# Minibinder interface review: a Micromonosporaceae NIPSNAP protein

The target was a NIPSNAP protein from Micromonosporaceae, possibly a single domain of it.

Target sequence: MIAEFRTYRCAAADLDRLAARLHAAAVPVLTDLGAEVLGPWNRIRPEGGELRYVVHWRDAAHQEQGWLEFARDRRWIEARRSPIAITIDRDVWSV

Starting binder: MKVEDLTKEDVKFLFDVFEKMDNDEPLSEEEYKKFVELAKVLRGGLQDALQIYDNIKAMGKKYEDLSDEDKESLLQTFKYLAKLNKQ

All structures and effects on binding here are a prediction model's best guesses, not measurements.

## Helix 2 and the target's strands

The first mutant was Y32V/V36I, in helix 2 of the binder. Neither original residue had definable contacts, because the model could not place the starting design with confidence. Predicted binding was stronger, and this mutant became the template, the best design so far and the basis for further replacements. V32 now lay against target F5 and W93, and I36 against target F5, L38 and H56. Compact, branched side chains probably suited this largely hydrophobic surface, though the two replacements were not tested separately.

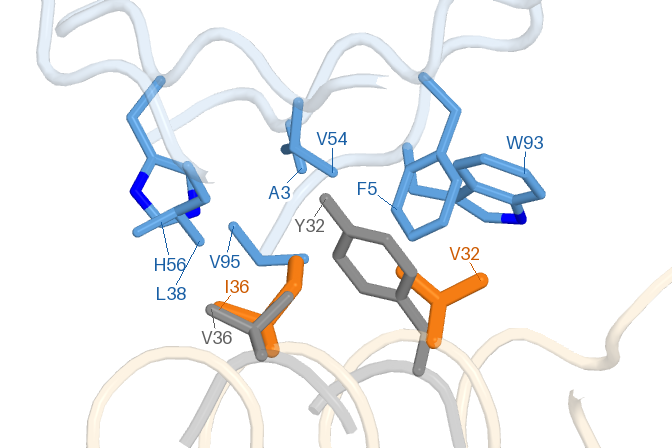
Y32V/V36I near target F5, L38, H56 and W93, with old side chains in gray, new ones in orange and target residues in blue. In every panel, a dashed line is a polar contact in that particular model; the text counts only contacts that most of the models share.

I36W/K40N/L46F altered I36, along with K40, which formed a salt bridge with target E36 and touched target L38, and L46, which rested on target W41. The mutant was less likely to bind, by the model, and was set aside. It had no reliable placement. The larger rings may have crowded the interface, and asparagine could not supply lysine's charge.

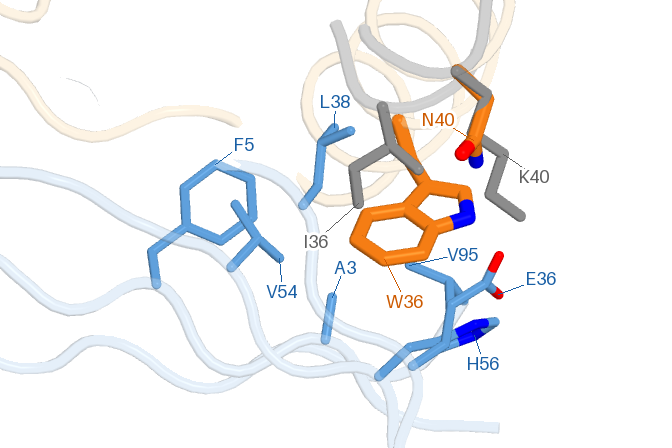
I36W and K40N with target F5, E36, L38 and H56.

## Side chains around target W41 and R43

In F18M/E29Q/L50F, binder F18 had made no consistent contact, E29 had grazed target W93 and S94, and L50 had leaned on target W41 and R43. Predicted binding was essentially unchanged, so the template stayed. M18 also lacked a steady partner, Q29 hydrogen-bonded to the backbone of target S94, and F50 kept leucine's neighbors. Position 50 apparently had room for an aromatic ring.

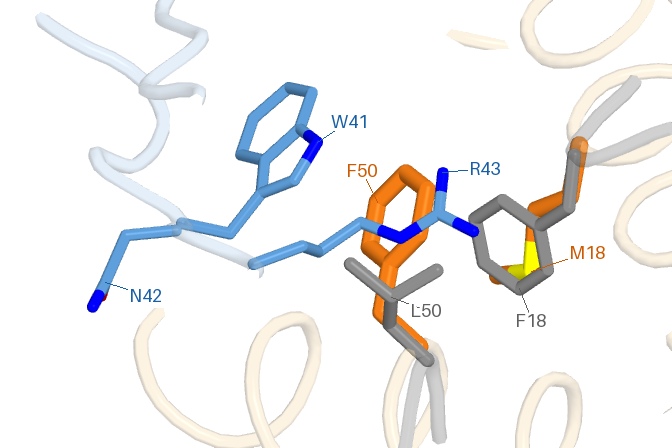
L50F and F18M with target W41, N42 and R43.

E29I/L46N/L50S replaced the same peripheral glutamate and the two helix 3 leucines that covered target W41. It was predicted to impair binding severely and was dropped. The model no longer settled on a complex, plausibly because small polar side chains were poor partners for the broad tryptophan ring.

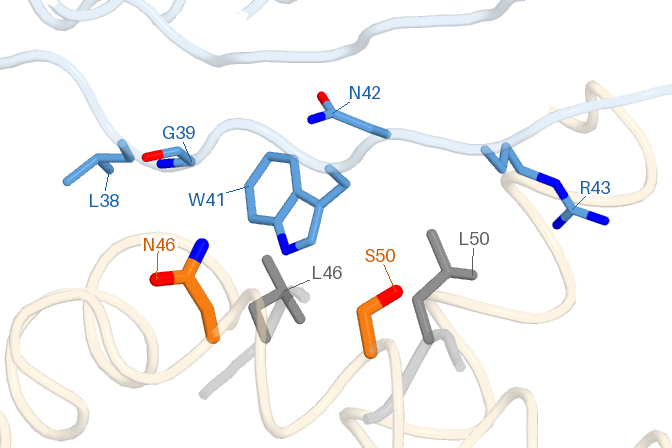
L46N and L50S beside target L38, W41 and R43.

Next came F35N/I36F. Binder F35 had lain against target F5 and W41, and I36 against target F5, L38 and H56. Predicted binding was much weaker, with no dependable pose, and the template was retained. Moving the ring along by one residue evidently did not preserve the fit, perhaps because neighboring positions on a helix point in different directions.

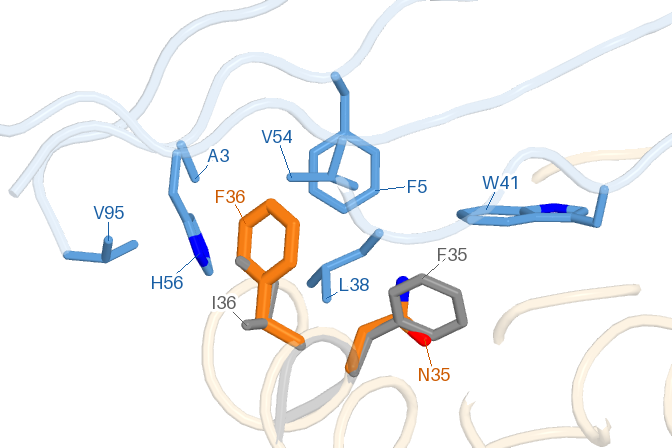
I36F and F35N laid onto the template's pose, with target F5, L38, W41 and H56.

D22F/K40S/D54G changed three charged binder residues. D22 had paired with target R43 and R45, K40 with target E36, and D54 with target R43. The combination was computed to be highly unfavorable and was discarded. No convincing complex emerged. The lost charge pairing was a likely cause, and glycine may also have loosened helix 3.

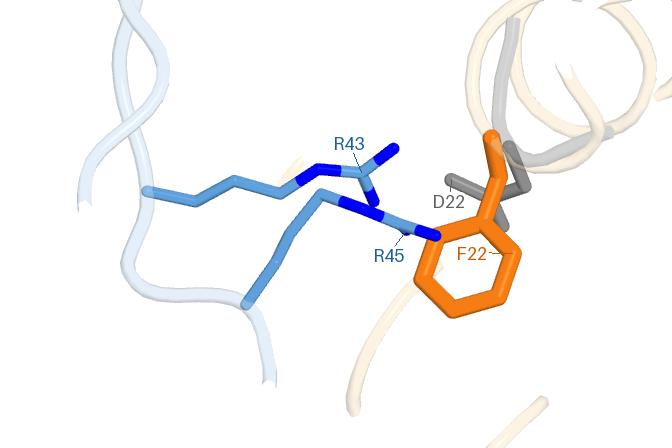
D22F laid onto the template's pose, beside target R43 and R45.

E29D/F35H shortened the glutamate near target W93 and S94 and replaced the phenylalanine between target F5 and W41. By the model, this mutant was far less likely to bind, and it was not kept. Its position on the target was uncertain. Since E29 had made so little contact, suspicion fell mainly on histidine, which is aromatic but smaller and more polar than phenylalanine.

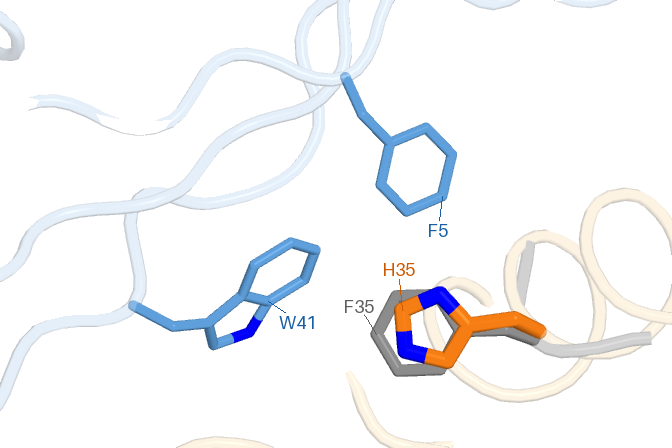
F35H with target F5 and W41.

## Contacts near target E36, W41 and S94

E29K/K40R/L50Y touched three separate regions: E29 skimmed target W93 and S94, K40 paired with target E36, and L50 sat on target W41 and R43. Predicted binding was greatly improved, and the mutant became the template. K29 hydrogen-bonded to the backbone of target S94 and lay against target V95. R40 kept the salt bridge and added a hydrogen bond to target H56, while Y50 extended its packing to target N42.

Elsewhere, binder L27 gained a backbone hydrogen bond to target W93, and M21 shifted its packing from target R52 to W41. Binder D24 lost a salt bridge to target R9, and D22 came close to the like-charged target E50. The wider reach of the new side chains may have seated the binder better, but no single replacement could be credited.

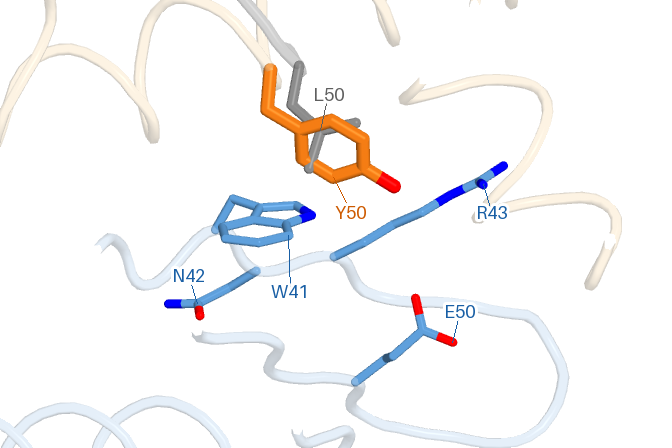
L50Y with target W41, N42, R43 and E50.

A39V/R40H replaced the alanine resting on target L38 and the arginine that engaged target E36 and H56. The pair was predicted to impair binding strongly and was rejected. V39 still touched target L38, but H40 offered target E36 a hydrogen bond in place of the salt bridge. Binder L27 lost its backbone bond to target W93, and K29 left target V95. The missing charge, or extra bulk at position 39, may have shifted the binder.

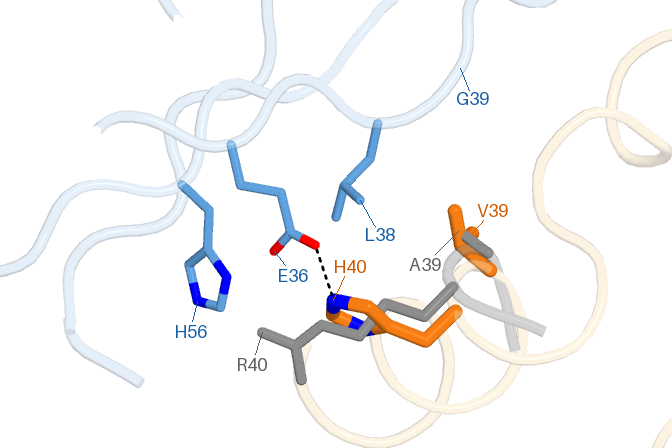
R40H and A39V with target E36, L38 and H56.

For D24N/F35S, the old residues were a loop aspartate that only brushed target R9 and R52, and the phenylalanine against target F5 and W41. Predicted binding was sharply reduced, leaving the template in place. The model could not dock the mutant reliably. Serine probably left a gap where the ring had joined the target's aromatics.

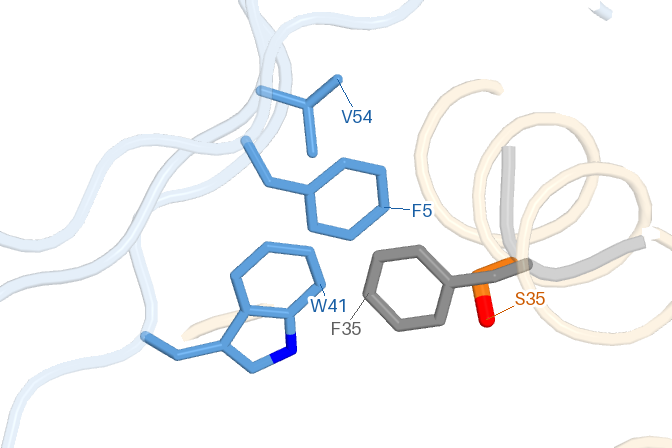
F35S with target F5, W41 and V54.

D22N/L46I exchanged an aspartate, paired with target R43 but close to target E50, and a leucine on target W41. Predicted binding was far weaker, and neither replacement was carried forward. N22 made a hydrogen bond to target R43 in place of the salt bridge, and I46 touched target G39 as well as W41. Binder L27 again lost its backbone bond to target W93. Any relief of repulsion seemed to be outweighed by the lost charge pair or the altered shape at position 46.

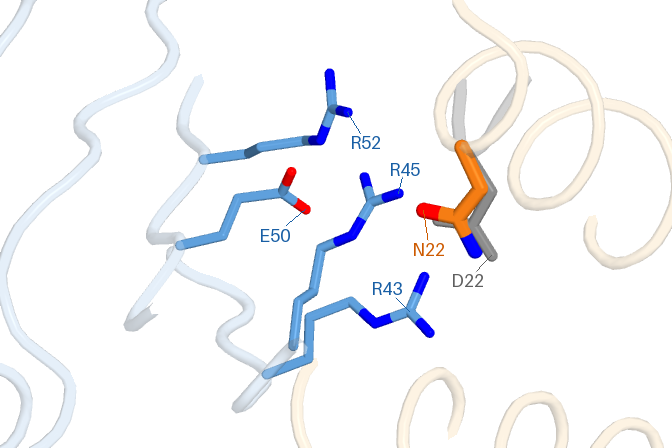
D22N among target R43, R45, E50 and R52.

D24Y/I36L/Y50L involved the lightly engaged D24, I36 on target L38 and H56, and Y50 on target W41, N42 and R43. It was computed to be very unfavorable and was set aside. Y24 lay on target R9, L36 traded target H56 for V54, and L50 no longer reached target N42. Binder R43 gained a salt bridge to target E36, but M21 left target W41 and the L27 backbone bond disappeared. The binder appeared to have slipped into a poorer seating.

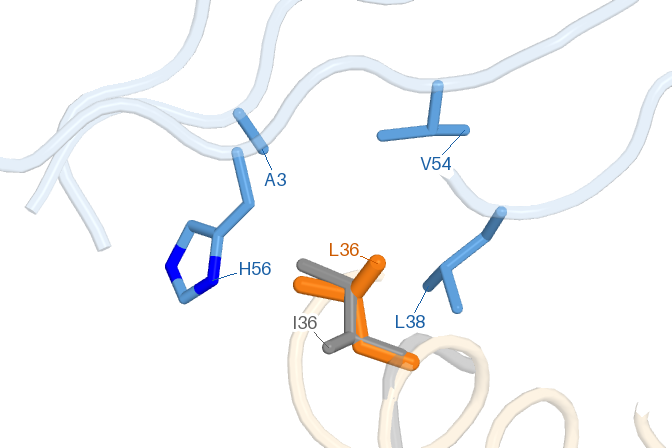
I36L with target A3, L38, V54 and H56.

In L27V/F35E/L46N, binder L27 had supplied the backbone bond to target W93, while F35 and L46 had both pressed on target W41. The mutant was much less likely to bind, by the model, and was dropped. No trustworthy pose remained. A charge and an amide facing the tryptophan would be costly to bury, which fit the earlier polar replacements at these positions.

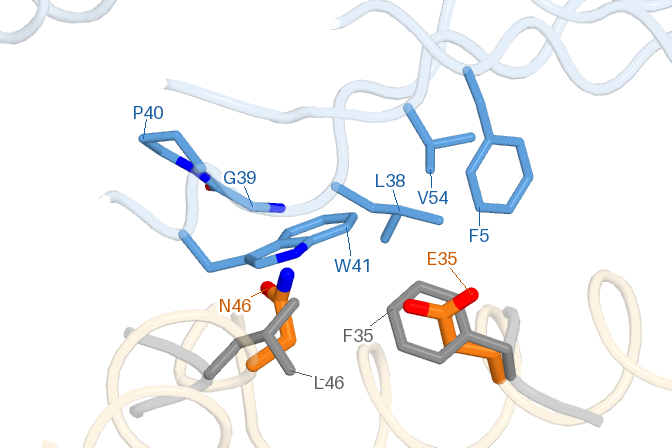
F35E and L46N laid onto the template's pose, with target F5, L38 and W41.

I36T/R40E changed the isoleucine on target L38 and H56 and the arginine paired with target E36. Predicted binding fell steeply, and the template stood. The model found no secure placement. Glutamate would be expected to repel target E36, and threonine kept isoleucine's branching but offered less nonpolar surface.

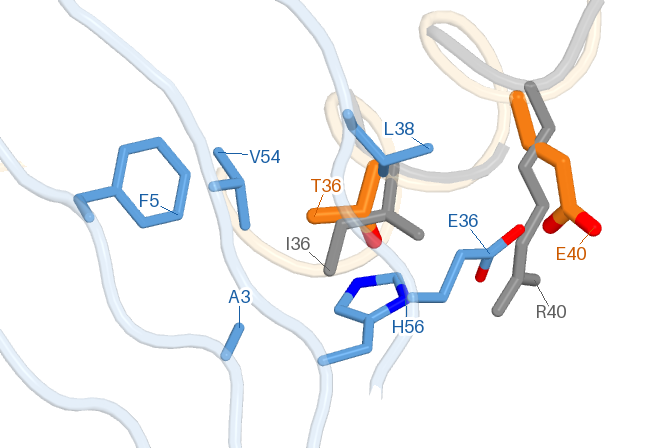
R40E and I36T with target E36, L38 and H56.

## Helix 1 and the adjoining loop

M21L/L74I replaced a methionine that touched target F5 and W41 and made a backbone hydrogen bond to target R52, plus a helix 4 leucine with no regular target contact. It was predicted to improve binding and became the template. L21 kept the same partners, and I74 stayed out of the interface. The contacts did not explain the gain, although leucine's lower flexibility might have helped.

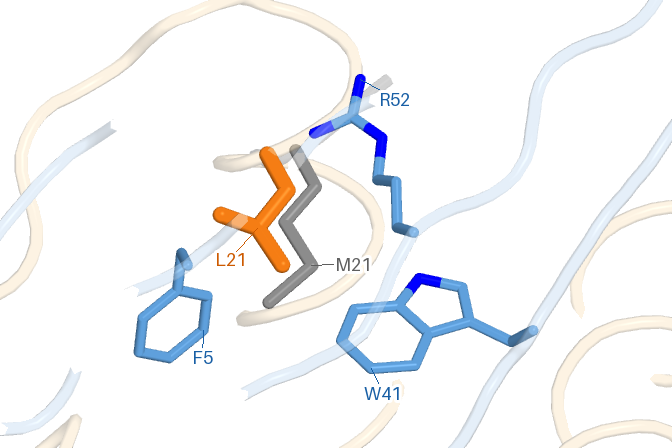
M21L with target F5, W41 and R52.

L21D/Y50Q then altered that leucine and the tyrosine, which packed along target W41, N42 and R43 and now also hydrogen-bonded to the last of these. Predicted binding was greatly reduced, and the mutant was discarded. D21 formed salt bridges with target R43 and R52 but approached target E50, while Q50 hardly reached the surface. Binder F18 lost its packing on target W41, and L27 on target F5. New charge pairs apparently could not make up for uncovering the aromatic patch.

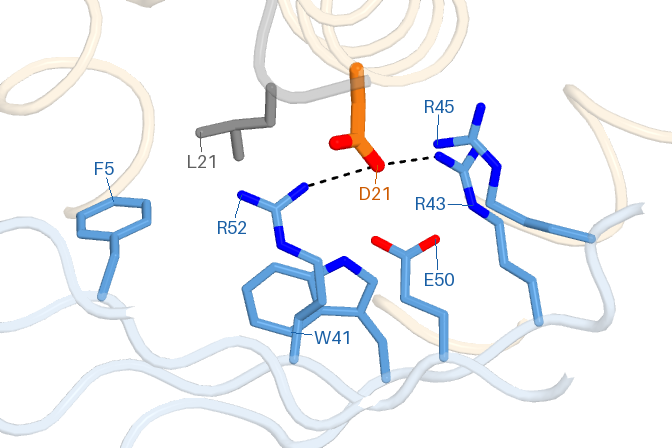
L21D with target F5, W41, R43, E50 and R52.

D22E/V32I lengthened by one carbon both the aspartate paired with target R43 and the valine against target F5, W93 and V95. The mutant was far less likely to bind, by the model, and was not adopted. E22 kept the salt bridge and I32 kept valine's partners. Binder Q47 gained a hydrogen bond to target N42, while L27 stopped packing on target W93. These modest differences hardly explained so large a drop, though a tight fit at either position was possible.

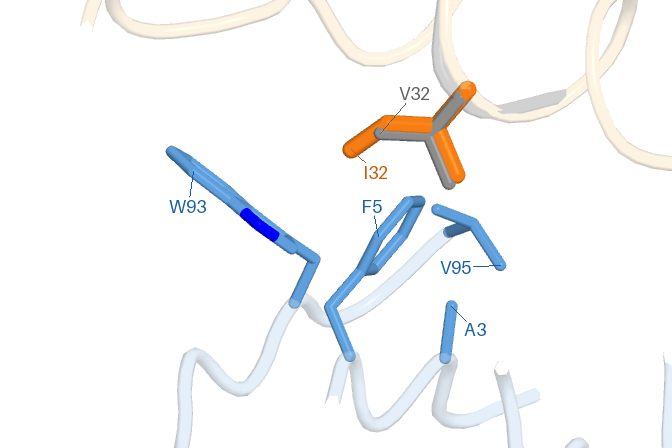
V32I with target A3, F5, W93 and V95.

L27M/F78L/N85S combined a change to the loop leucine, which touched target F5 and W93, with changes to two residues that had no persistent target contact. Predicted binding was stronger, making this the new template. M27 retained the packing and the backbone bond to target W93, and L78 and S85 remained uninvolved. Binder D22 gained a salt bridge to target R52, and Y50 a hydrogen bond to target E50. Flexible methionine may have let the loop settle, but the other replacements could have acted through the binder's fold.

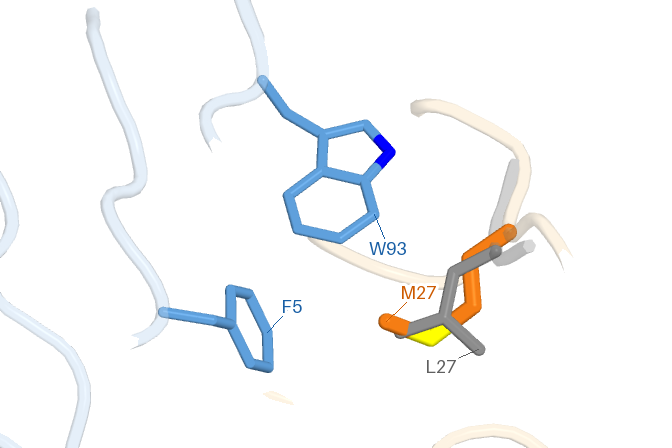
L27M with target F5 and W93.

D22A/K33R/I36L replaced the aspartate bridging target R43 and R52, a lysine on target V95, and the isoleucine on target L38 and H56. It was computed to be unfavorable and was not kept. A22 only grazed target R52, R33 stayed on target V95, and L36 added target V54 to its neighbors. Losing the salt bridges was the most visible cost, though leucine at position 36 had also appeared in an earlier unfavorable mutant.

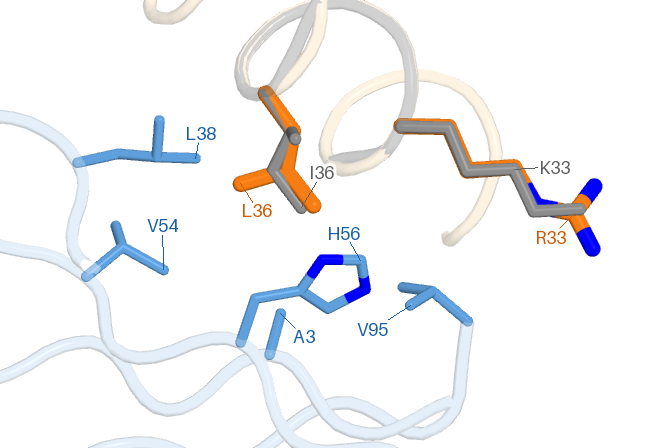
I36L and K33R with target L38, V54, H56 and V95.

## The assembled interface

The best design carried M21L/L27M/E29K/Y32V/V36I/K40R/L50Y/L74I/F78L/N85S. It was far more likely to bind than the starting design, by the model, and its interface was predicted with confidence.

Final binder: MKVEDLTKEDVKFLFDVFEKLDNDEPMSKEEVKKFIELARVLRGGLQDAYQIYDNIKAMGKKYEDLSDEDKESILQTLKYLAKLSKQ

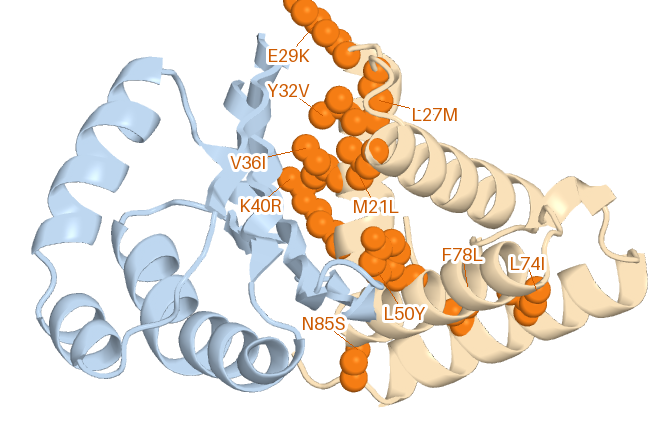
The whole final complex, with the target in pale blue, the binder in pale orange and side chains that differ from the start as orange spheres.

## What the predictions favored

Every mutant combined replacements, so preferences at single positions remain inferences. Above all, the predictions favored hydrophobic cover for the target's strands. Binder L21 and F35 spanned target F5 and W41, with F18 and L46 also on the tryptophan. M27 and V32 covered target F5 and W93, and the loop backbone hydrogen-bonded to the latter. I36 and the small A39 met target L38. At binder position 50, the best fit came with tyrosine, which could both pack on target W41 and hydrogen-bond to target R43 and E50.

Around this core, the predictions favored complementary charge: arginine at binder position 40 for target E36 and H56, aspartate at 22 for target R43 and R52, and aspartate at 54 for target R43.

The changes to avoid were polar or charged side chains at binder positions 21, 35 and 46, small polar ones at 50, large rings at 32 or 36, and loss of charge at 22 or 40. Even conservative replacements such as D22E, V32I, I36L and L46I appeared only in mutants with weaker predicted binding, so the model seemed to reward exact side-chain shape as well as suitable chemistry.